Researcher: The target is a DUF2007 domain-containing protein from Clostridia.

Target sequence: MEWVKLASVRNDLEADLLGGLLDGEGIPVQKKYPRAGQYLKVFLGPVVEVEVWVPVARKEEARRVLEVFLDANPS

Starting nanobody, numbered sequentially: EVQLVESGGGLVQPGGSLRLSCAASGYTLLDLTLGWYRQAPGKGREFVAAIDRDGGANYADSVKGRFTISRDNSKNTVYLQMNSLRAEDTAVYYCAAALFSDDPPRYWGQGTQVTVSS

Backbone model:
């Protein structure tokens, strides 16, 4: 199964919310933390980059879910 | 909601240089494709330059070799260095953001005026 990055989001909360919407559509999700070992950022601030990955075969469907997510959660 | 704020516009002589900045805020996504468009009086809005998060840049033919787009991911800020300015570069310059590099812009700034005149 080949995977592609759908988006990078600013924190675990946003990643989990987006992931929940993708899961609700039956789209497999993986999270990656490209800055592993940046514990201080988690400790000191609200921003922890989280990459959300989906199967390549579901990429366009996942893009539409992302658009819905952004419209429903604009902040 | 993504908000884009341009700065750095102004009046400049032909052959001069100017650097535009665009700060993105209110963003959930960290990997927006950022770019610049411009609109001269009585004309449509035209593409100038875009840069993805990985630094992949592209330019309109009319500005290649004179303009350079760059990006500071730590600030989610994009810059347009404009050299060898000409009268035809006079326009309102808009910062724009797209969700994906192959999509049209989804978010727009309010614009900053660039005037190239003697």
């Amino acid at each position: 199964m080949e995977w592609v990055k759908l988006a990078s989001v600013r924190n675990d909360l946003e990643a989990d919310l987006l992931g929940g919407l993708l899961d609700g559509e039956g789209i497999p999700v993986q999270k990656k933390y490209p800055r592993a070992g940046q514990y201080l950022k988690v400790f000191l601030g609200p921003v922890v980059e989280v990459e959300v990955w989906v199967p390549v075969a579901r990429k366009e469907e996942a893009r539409r879910v992302l658009e819905v997510f952004l419209d429903a959660n604009p902040s | 909601e993504v908000q884009l704020v341009e700065s750095g516009g102004g009046l400049v002589q032909p052959g001069g240089s100017l650097r535009l900045s665009c700060a993105a805020s209110g963003y959930t996504l960290l990997d927006l494709t950022l770019g610049w468009y411009r609109q001269a009086p009585g004309k449509g809005r035209e593409f100038v330059a875009a840069i993805d998060r990985d630094g992949g840049a592209n330019y309109a033919d009319s500005v290649k070799g004179r303009f350079t787009i760059s990006r500071d991911n730590s600030k989610n800020t994009v810059y347009l260095q404009m050299n060898s300015l000409r009268a035809e570069d006079t326009a309102v310059y808009y910062c724009a953001a797209a969700l994906f590099s192959d999509d049209p812009p989804r978010y727009w700034g309010q614009g900053t005026q660039v005037t190239v005149s003697s």

Modeller: All the structures and outcomes here are computed predictions, not experimental measurements.

Researcher: Does changing the binder's Leu29 to Trp and Arg53 to Tyr leave binding unchanged?

Modeller: No, predicted binding goes down sharply. In the starting design, Leu29 in CDR1 rests against the target's Leu66 and Leu70, while Arg53 in CDR2 forms a salt bridge with the target's Glu49. The variant has no reliable pose. Crowding by Trp or loss of the charge pair could be responsible, but the replacements cannot be judged separately.

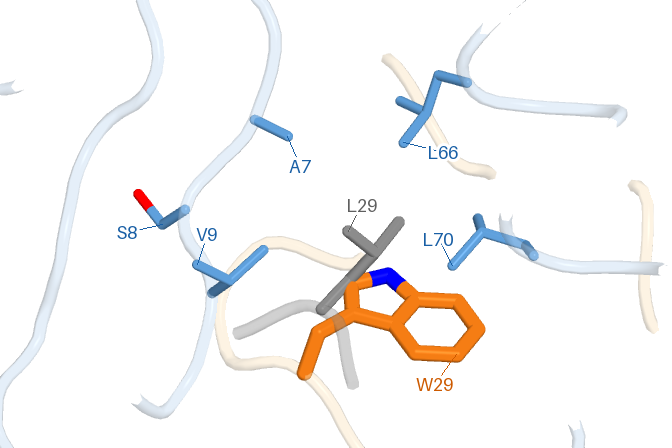
Leu29 to Trp, with the old side chain gray, the new one orange, and target residues, including Leu66 and Leu70, blue. Each close-up shows one of several predicted models, with close polar atoms joined by dashes; some don't hold up in repeat predictions, and the text doesn't count them.

Researcher: Good or bad for binding: Gly26 to Glu with Leu29 to Ile, both in CDR1?

Modeller: Good, by the prediction, and this becomes the running best. Ile29 keeps the hydrophobic contacts with the target's Leu66 and Leu70, and Glu26 grazes Leu70, where Gly had no steady partner. The binder's Glu1 shifts its backbone hydrogen bonding from the target's Pro74 to Leu70 and Asn73, and the binder's Tyr107 gains a hydrogen bond to the target's Asp71. Either replacement could account for the gain.

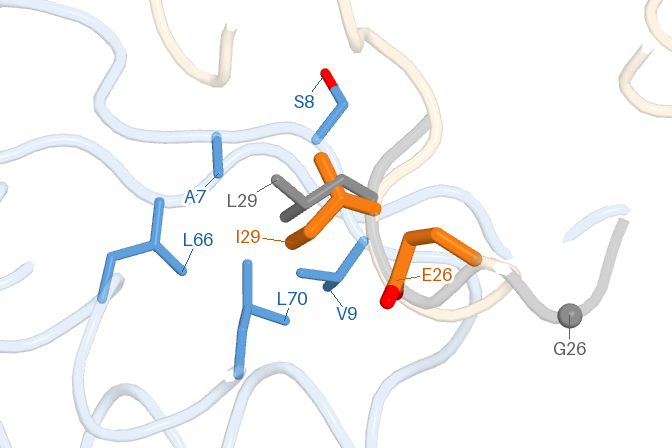
Leu29 to Ile and Gly26 to Glu, with target residues including Val9, Leu66 and Leu70.

Researcher: True or false: the Leu30 to His variant binds the target less tightly than the running best does.

Modeller: True, it is predicted to bind far less tightly. Leu30 in CDR1 makes a backbone hydrogen bond with the target's Ser8, on a strand, and nestles against Ser8, Val9, Arg10 and Glu49. His yields no dependable pose; a polar ring probably fits that spot poorly.

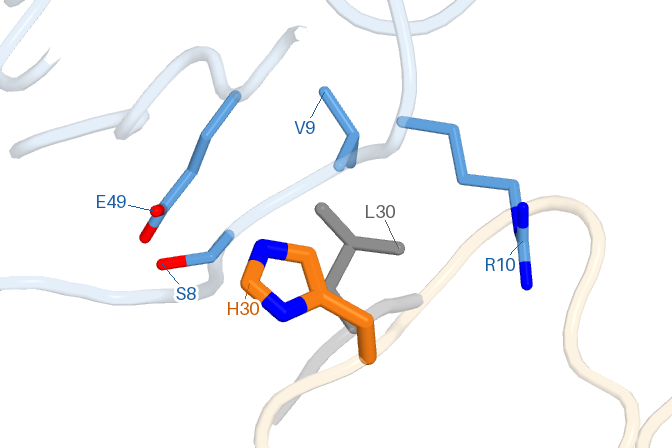
Leu30 to His beside the target's Ser8, Val9, Arg10 and Glu49.

Researcher: Do Glu26 to Tyr in CDR1 and Phe100 to Trp in CDR3 leave binding unchanged?

Modeller: No, predicted binding goes up, and both are carried forward. Trp100 keeps Phe's contacts with the target's Arg63 and Leu66, reaches Leu6 and Glu67, and hydrogen-bonds to the Leu6 backbone, which Phe's ring cannot do. Tyr26 only brushes the target's Arg10, but its neighbours Tyr27 and Thr28 gain hydrogen bonds to the target's Asn11 and Glu14, respectively. The gain could come from either loop.

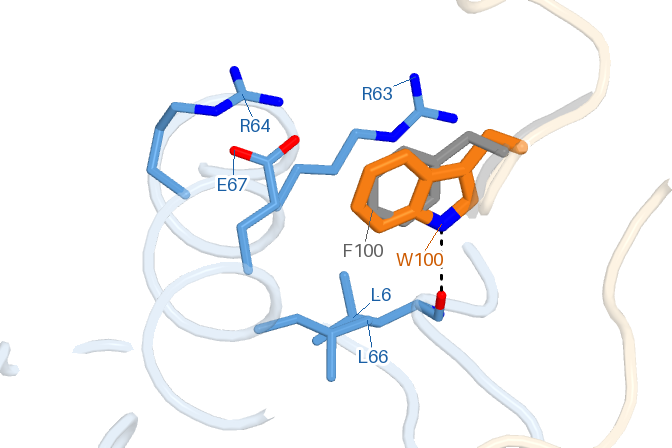
Phe100 to Trp among the target's Leu6, Arg63, Arg64, Leu66 and Glu67.

Researcher: Good or bad for binding: Tyr27 to Ser in CDR1 with Leu99 to Val in CDR3?

Modeller: Very bad, as modelled. Tyr27 lies against the target's Arg10 and Glu14 and hydrogen-bonds to Asn11, whereas Ser only skims Arg10. Val99 trades Leu's packing against the target's Leu70 for glancing contacts with Leu66 and Leu70. Both smaller side chains appear to leave surface uncovered.

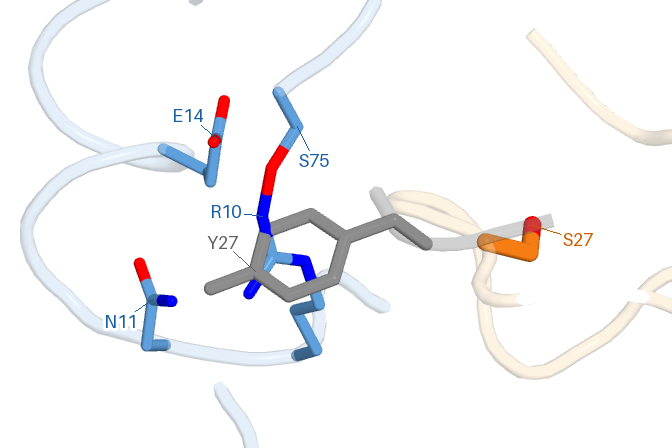
Tyr27 to Ser with the target's Arg10, Asn11, Glu14 and Ser75.

Researcher: True or false: the variant with Tyr27 to Arg and Thr28 to Met binds less tightly than the running best.

Modeller: False; predicted binding is roughly equal, and the running best stays. Both positions keep their backbone hydrogen bonds to the target's Arg10 but lose the bonds to Asn11 and Glu14. Arg27 now meets the target's Ser75 and Met28 reaches the target's Leu18, which may compensate.

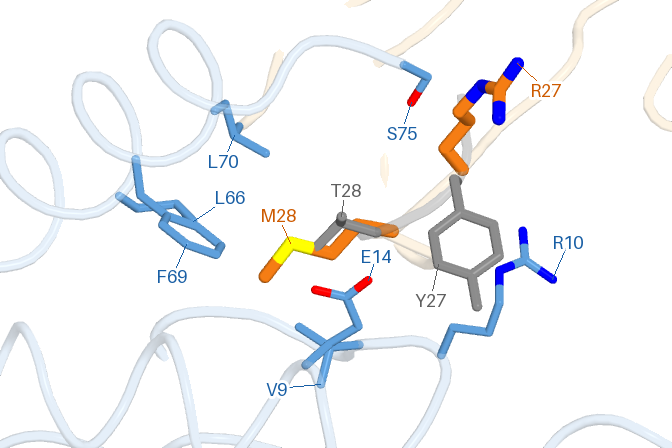
Thr28 to Met and Tyr27 to Arg, with target residues including Arg10, Glu14, Phe69 and Ser75.

Researcher: Do Asp31 to Thr in CDR1 and Asp103 to Asn in CDR3 leave binding unchanged?

Modeller: No, computed binding falls steeply. Asp31 forms a salt bridge with the target's Lys5 and hydrogen-bonds to Ser8. Asp103 pairs with the target's Arg63 and Arg64, though it also sits near the like-charged Glu67. With both binder charges removed, no trustworthy pose emerges to show which matters more.

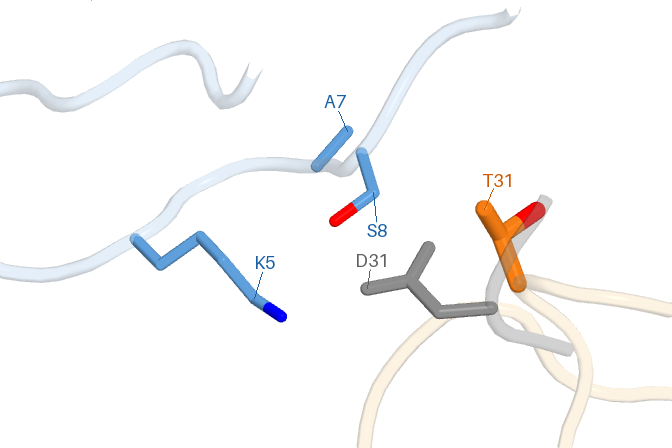
Asp31 to Thr, laid onto the earlier design's pose, with the target's Lys5, Ala7 and Ser8.

Researcher: Good or bad for binding: the binder's Tyr27 to Glu alone?

Modeller: Bad, with a large predicted loss. The backbone bond to the target's Arg10 survives, but the packing against Arg10 and Glu14 and the bond to Asn11 go. The binder's Asp31 also loses a hydrogen bond to the target's Ser8. A negative charge may be unwelcome near the target's Glu14.

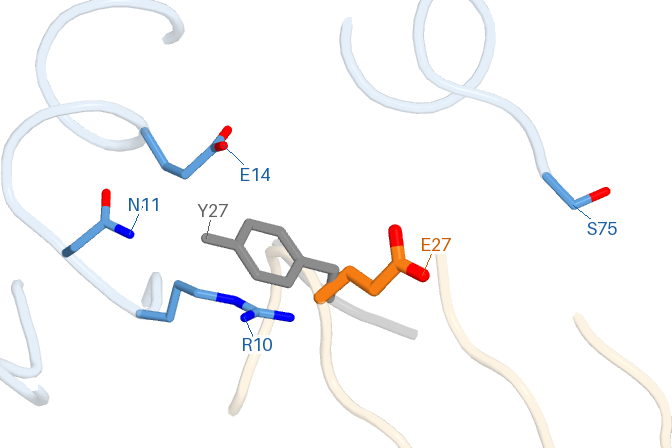
Tyr27 to Glu with the target's Arg10, Asn11, Glu14 and Ser75.

Researcher: True or false: Asp102 to Gln with Tyr107 to Arg, both in CDR3, weakens binding relative to the running best.

Modeller: True, binding is expected to be much weaker. Asp102's salt bridge with the target's Arg63 disappears, and Gln finds no lasting partner. Arg107 gains a salt bridge with the target's Asp71, which Tyr only grazed, but CDR1 loses its bonds to the target's Asn11 and Glu14. The new charge pair apparently cannot cover the losses.

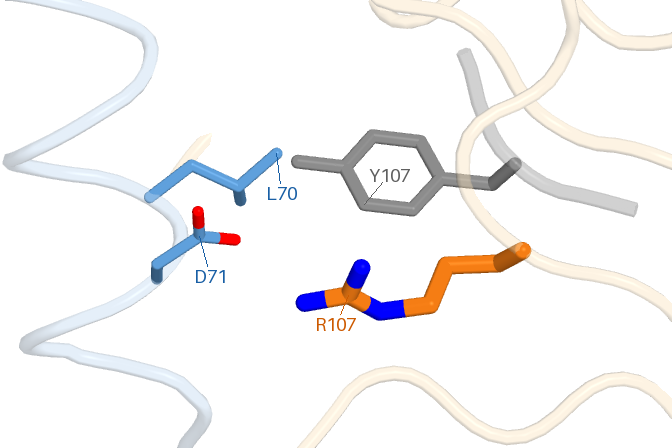
Tyr107 to Arg beside the target's Leu70 and Asp71.

Researcher: Do Tyr26 to Trp in CDR1 and Arg106 to Phe in CDR3 leave binding unchanged?

Modeller: No, modelled binding drops a long way, and the pose becomes uncertain. Tyr26 has only a slight contact with the target's Arg10, whereas Arg106 forms salt bridges with Glu67 and Asp71 on a target helix. Phe cannot pair with those acids, which is a plausible cause, although Trp26 may contribute.

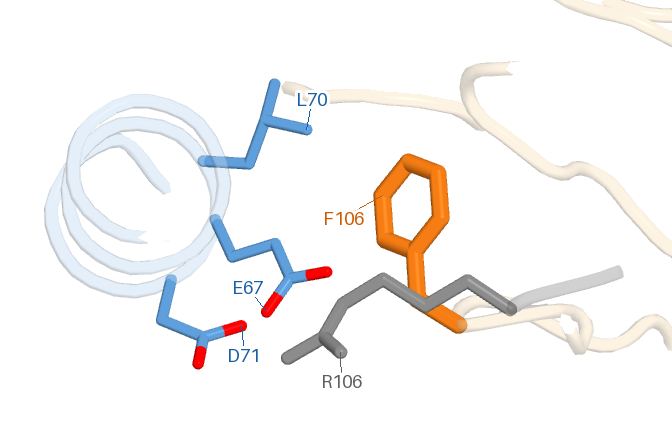
Arg106 to Phe with the target's Glu67, Leu70 and Asp71.

Researcher: Good or bad for binding: the binder's Leu30 to Tyr?

Modeller: Very bad in the prediction, with no reliable pose. Leu sits against the target's Ser8, Val9, Arg10 and Glu49. As with His, a rigid ring may not fit there while the backbone stays paired with the strand.

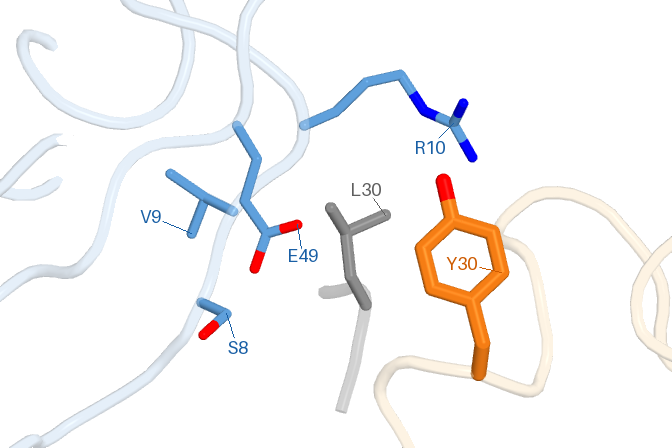
Leu30 to Tyr, laid onto the earlier design's pose, with the target's Ser8, Val9, Arg10 and Glu49.

Researcher: True or false: the variant with Tyr27 to Arg and Arg106 to His binds less tightly than the running best.

Modeller: True, it is predicted to bind less tightly. Arg27 again leaves the target's Asn11 and Glu14 for Ser75. His106 hydrogen-bonds to the target's Glu67 but lacks the salt bridges to Glu67 and Asp71. A shorter, mostly neutral side chain probably suits that acidic patch less well, though neither replacement is isolated.

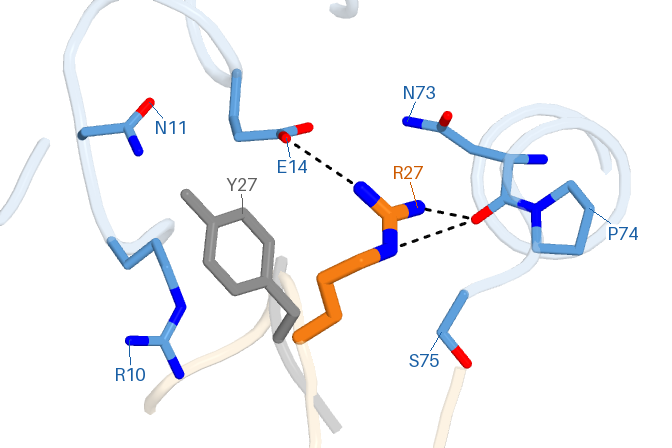
Tyr27 to Arg, with target residues including Arg10, Asn11, Glu14 and Ser75.

Researcher: Do Leu30 to Tyr in CDR1 and Arg53 to Lys in CDR2 leave binding unchanged?

Modeller: No, predicted binding goes far down, and the variant cannot be placed with confidence. Lys could in principle keep Arg53's salt bridge with the target's Glu49. Tyr30 alone already causes a large loss, so this says little about Lys.

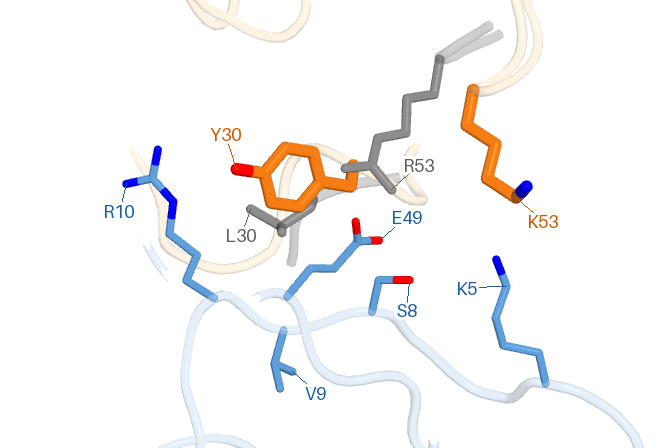
Leu30 to Tyr and Arg53 to Lys, with target residues including Ser8, Arg10 and Glu49.

Researcher: Good or bad for binding: Leu99 to Asn in CDR3?

Modeller: Bad, by a wide computed margin. Leu99 rests on the target's Leu70, which the polar Asn hardly reaches. The binder's Tyr27 also loses hold of the target's Asn11 and Glu14. This single replacement suggests that the small hydrophobic contact matters considerably.

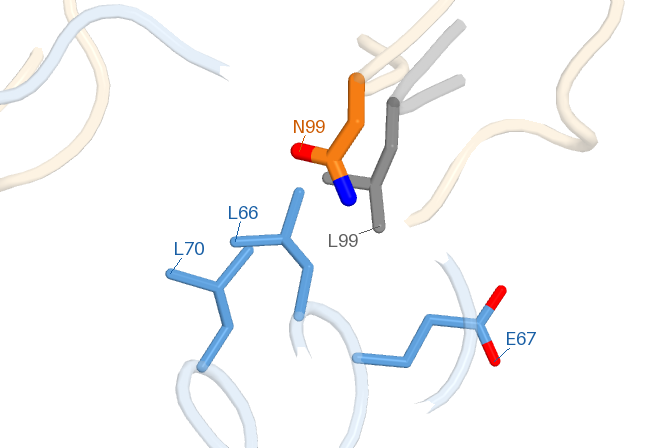
Leu99 to Asn with the target's Leu66, Glu67 and Leu70.

Researcher: True or false: the variant with Tyr26 to Phe and Tyr27 to Ala binds less tightly than the running best.

Modeller: True, its modelled binding is weaker. Phe26 brushes the target's Arg10 much as Tyr did, while Ala27 keeps only a faint contact with that residue. In CDR3, salt bridges to the target's Arg63 and Glu67 also go. Losing the ring at binder position 27 is the likelier cause, though unproven.

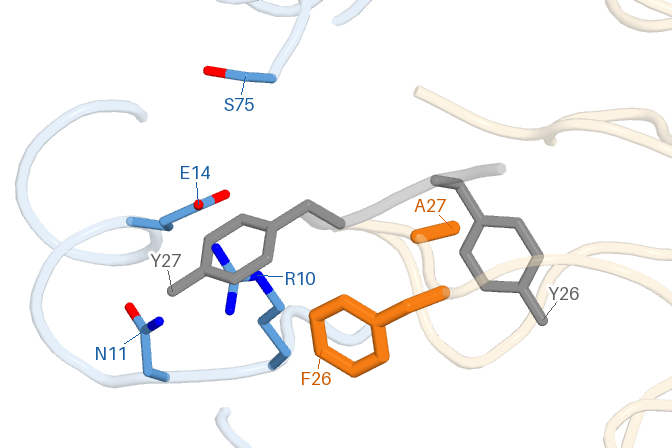
Tyr27 to Ala and Tyr26 to Phe with the target's Arg10, Asn11, Glu14 and Ser75.

Researcher: Do Trp100 to Thr and Arg106 to Ala, both in CDR3, leave binding unchanged?

Modeller: No, predicted binding goes down greatly. Thr100 merely skims the target's Lys5, Leu6 and Lys59, giving up Trp's broad packing and hydrogen bond. Ala106 cannot form salt bridges with the target's Glu67 and Asp71. Both losses probably loosen the loop's hold on the helix.

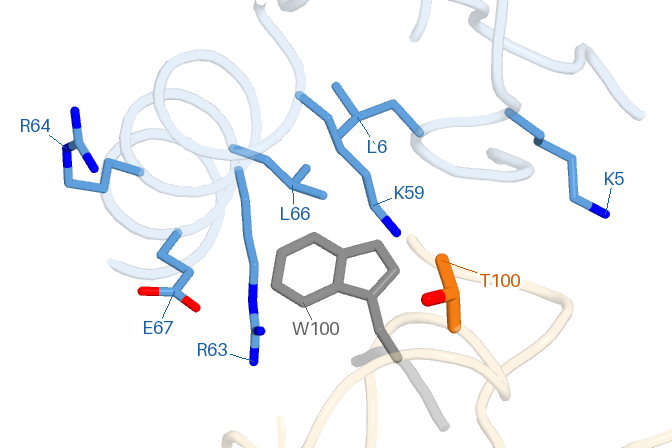
Trp100 to Thr, with target residues including Leu6, Lys59, Arg63 and Leu66.

Researcher: Good or bad for binding: Asp103 to Ser in CDR3?

Modeller: Good, according to the prediction, and it becomes the running best. Ser gives up the salt bridges with the target's Arg63 and Arg64 and only grazes Arg63, but it also removes a negative charge near the target's Glu67. Relief of that repulsion may help. The contacts do not fully explain the gain, since the binder's Tyr27 also lets go of the target's Asn11 and Glu14.

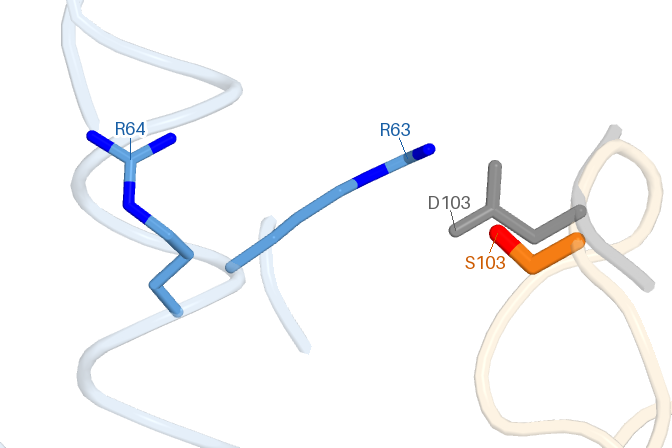
Asp103 to Ser beside the target's Arg63 and Arg64.

Researcher: True or false: Thr28 to Tyr with Asp31 to Glu, both in CDR1, weakens binding relative to the running best.

Modeller: True, and the predicted loss is large. Tyr28 still meets the target's Glu14 but loses the backbone bond with Arg10 and the contact with Leu70. Glu31 keeps the salt bridge with the target's Lys5, yet loses the bond to Ser8's backbone and comes near the like-charged Glu49. The larger side chains may push the loop out of alignment.

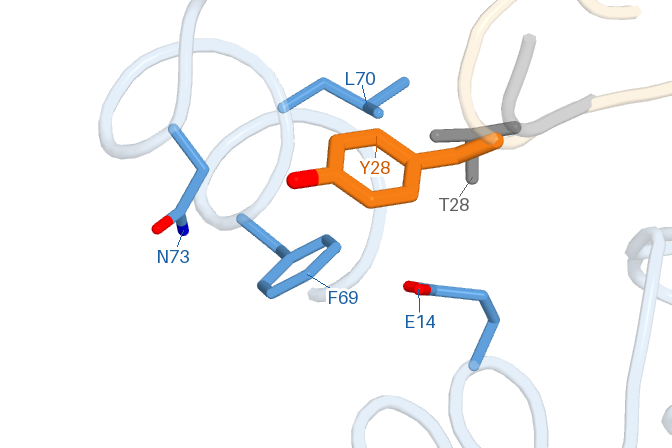
Thr28 to Tyr with the target's Glu14, Phe69, Leu70 and Asn73.

Researcher: Does changing the binder's Leu30 to Ile and Trp100 to Tyr leave binding unchanged?

Modeller: No, computed binding falls sharply. Ile30 keeps Leu's contacts, although its neighbour Ile29 comes away from the target's Leu66. Tyr100 still lies against the target's Arg63 and Leu66 but loses Leu6 and Glu67, including the hydrogen bond to Leu6. That points toward the loss of Trp, without clearing Ile30.

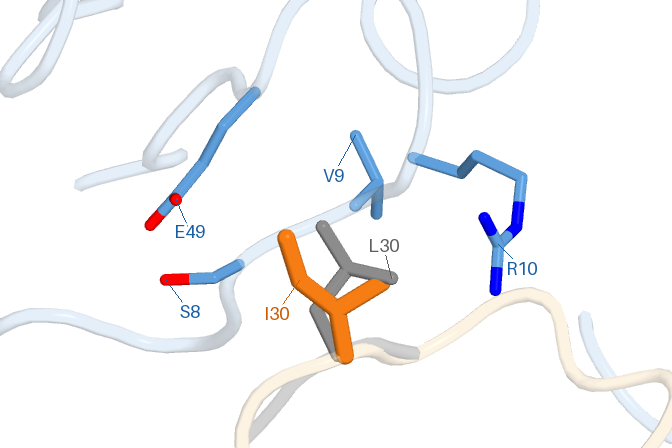
Leu30 to Ile with the target's Ser8, Val9, Arg10 and Glu49.

Researcher: Which design is best overall?

Modeller: The one carrying Gly26 to Tyr, Leu29 to Ile, Phe100 to Trp and Asp103 to Ser. It is predicted to bind far better than the start, with a confidently modelled interface.

Final sequence: EVQLVESGGGLVQPGGSLRLSCAASYYTILDLTLGWYRQAPGKGREFVAAIDRDGGANYADSVKGRFTISRDNSKNTVYLQMNSLRAEDTAVYYCAAALWSDSPPRYWGQGTQVTVSS

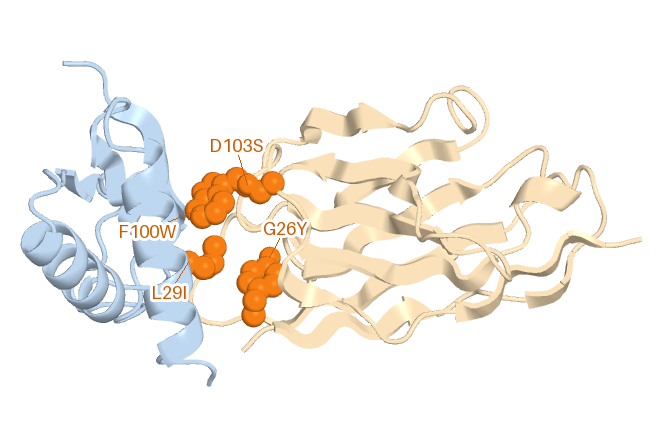
The whole final complex, with the target pale blue, the binder pale orange, and side chains that differ from the start as orange spheres.

Researcher: What does this target want from a binder?

Modeller: The predictions favor a CDR1 whose backbone, at positions 28 and 30, pairs with the target's Arg10 and Ser8. They favor Thr28 and Leu30 there, with Asp31 facing the target's Lys5 and CDR2's Arg53 facing the target's Glu49. Aliphatic side chains, Ile29 and Leu99, cover the hydrophobic patch formed by the target's Leu66 and Leu70. Trp100 supplies a broad ring and a hydrogen bond donor between that helix and the target's Leu6. Complementary charges surround this core, with Asp102 opposite the target's Arg63 and Arg106 opposite its Asp71, while binder position 103 does better with a small, neutral Ser than with Asp.

The clearest things to avoid in the binder are His or Tyr at 30, Glu at 27 and Asn at 99, each predicted to be very costly alone. Paired replacements also argue, less directly, against shrinking Tyr27 or Trp100 and against removing the charges at 31, 53, 102 or 106. An extra salt bridge does not by itself mean tighter predicted binding, so weigh each against nearby like charges and the contacts lost elsewhere.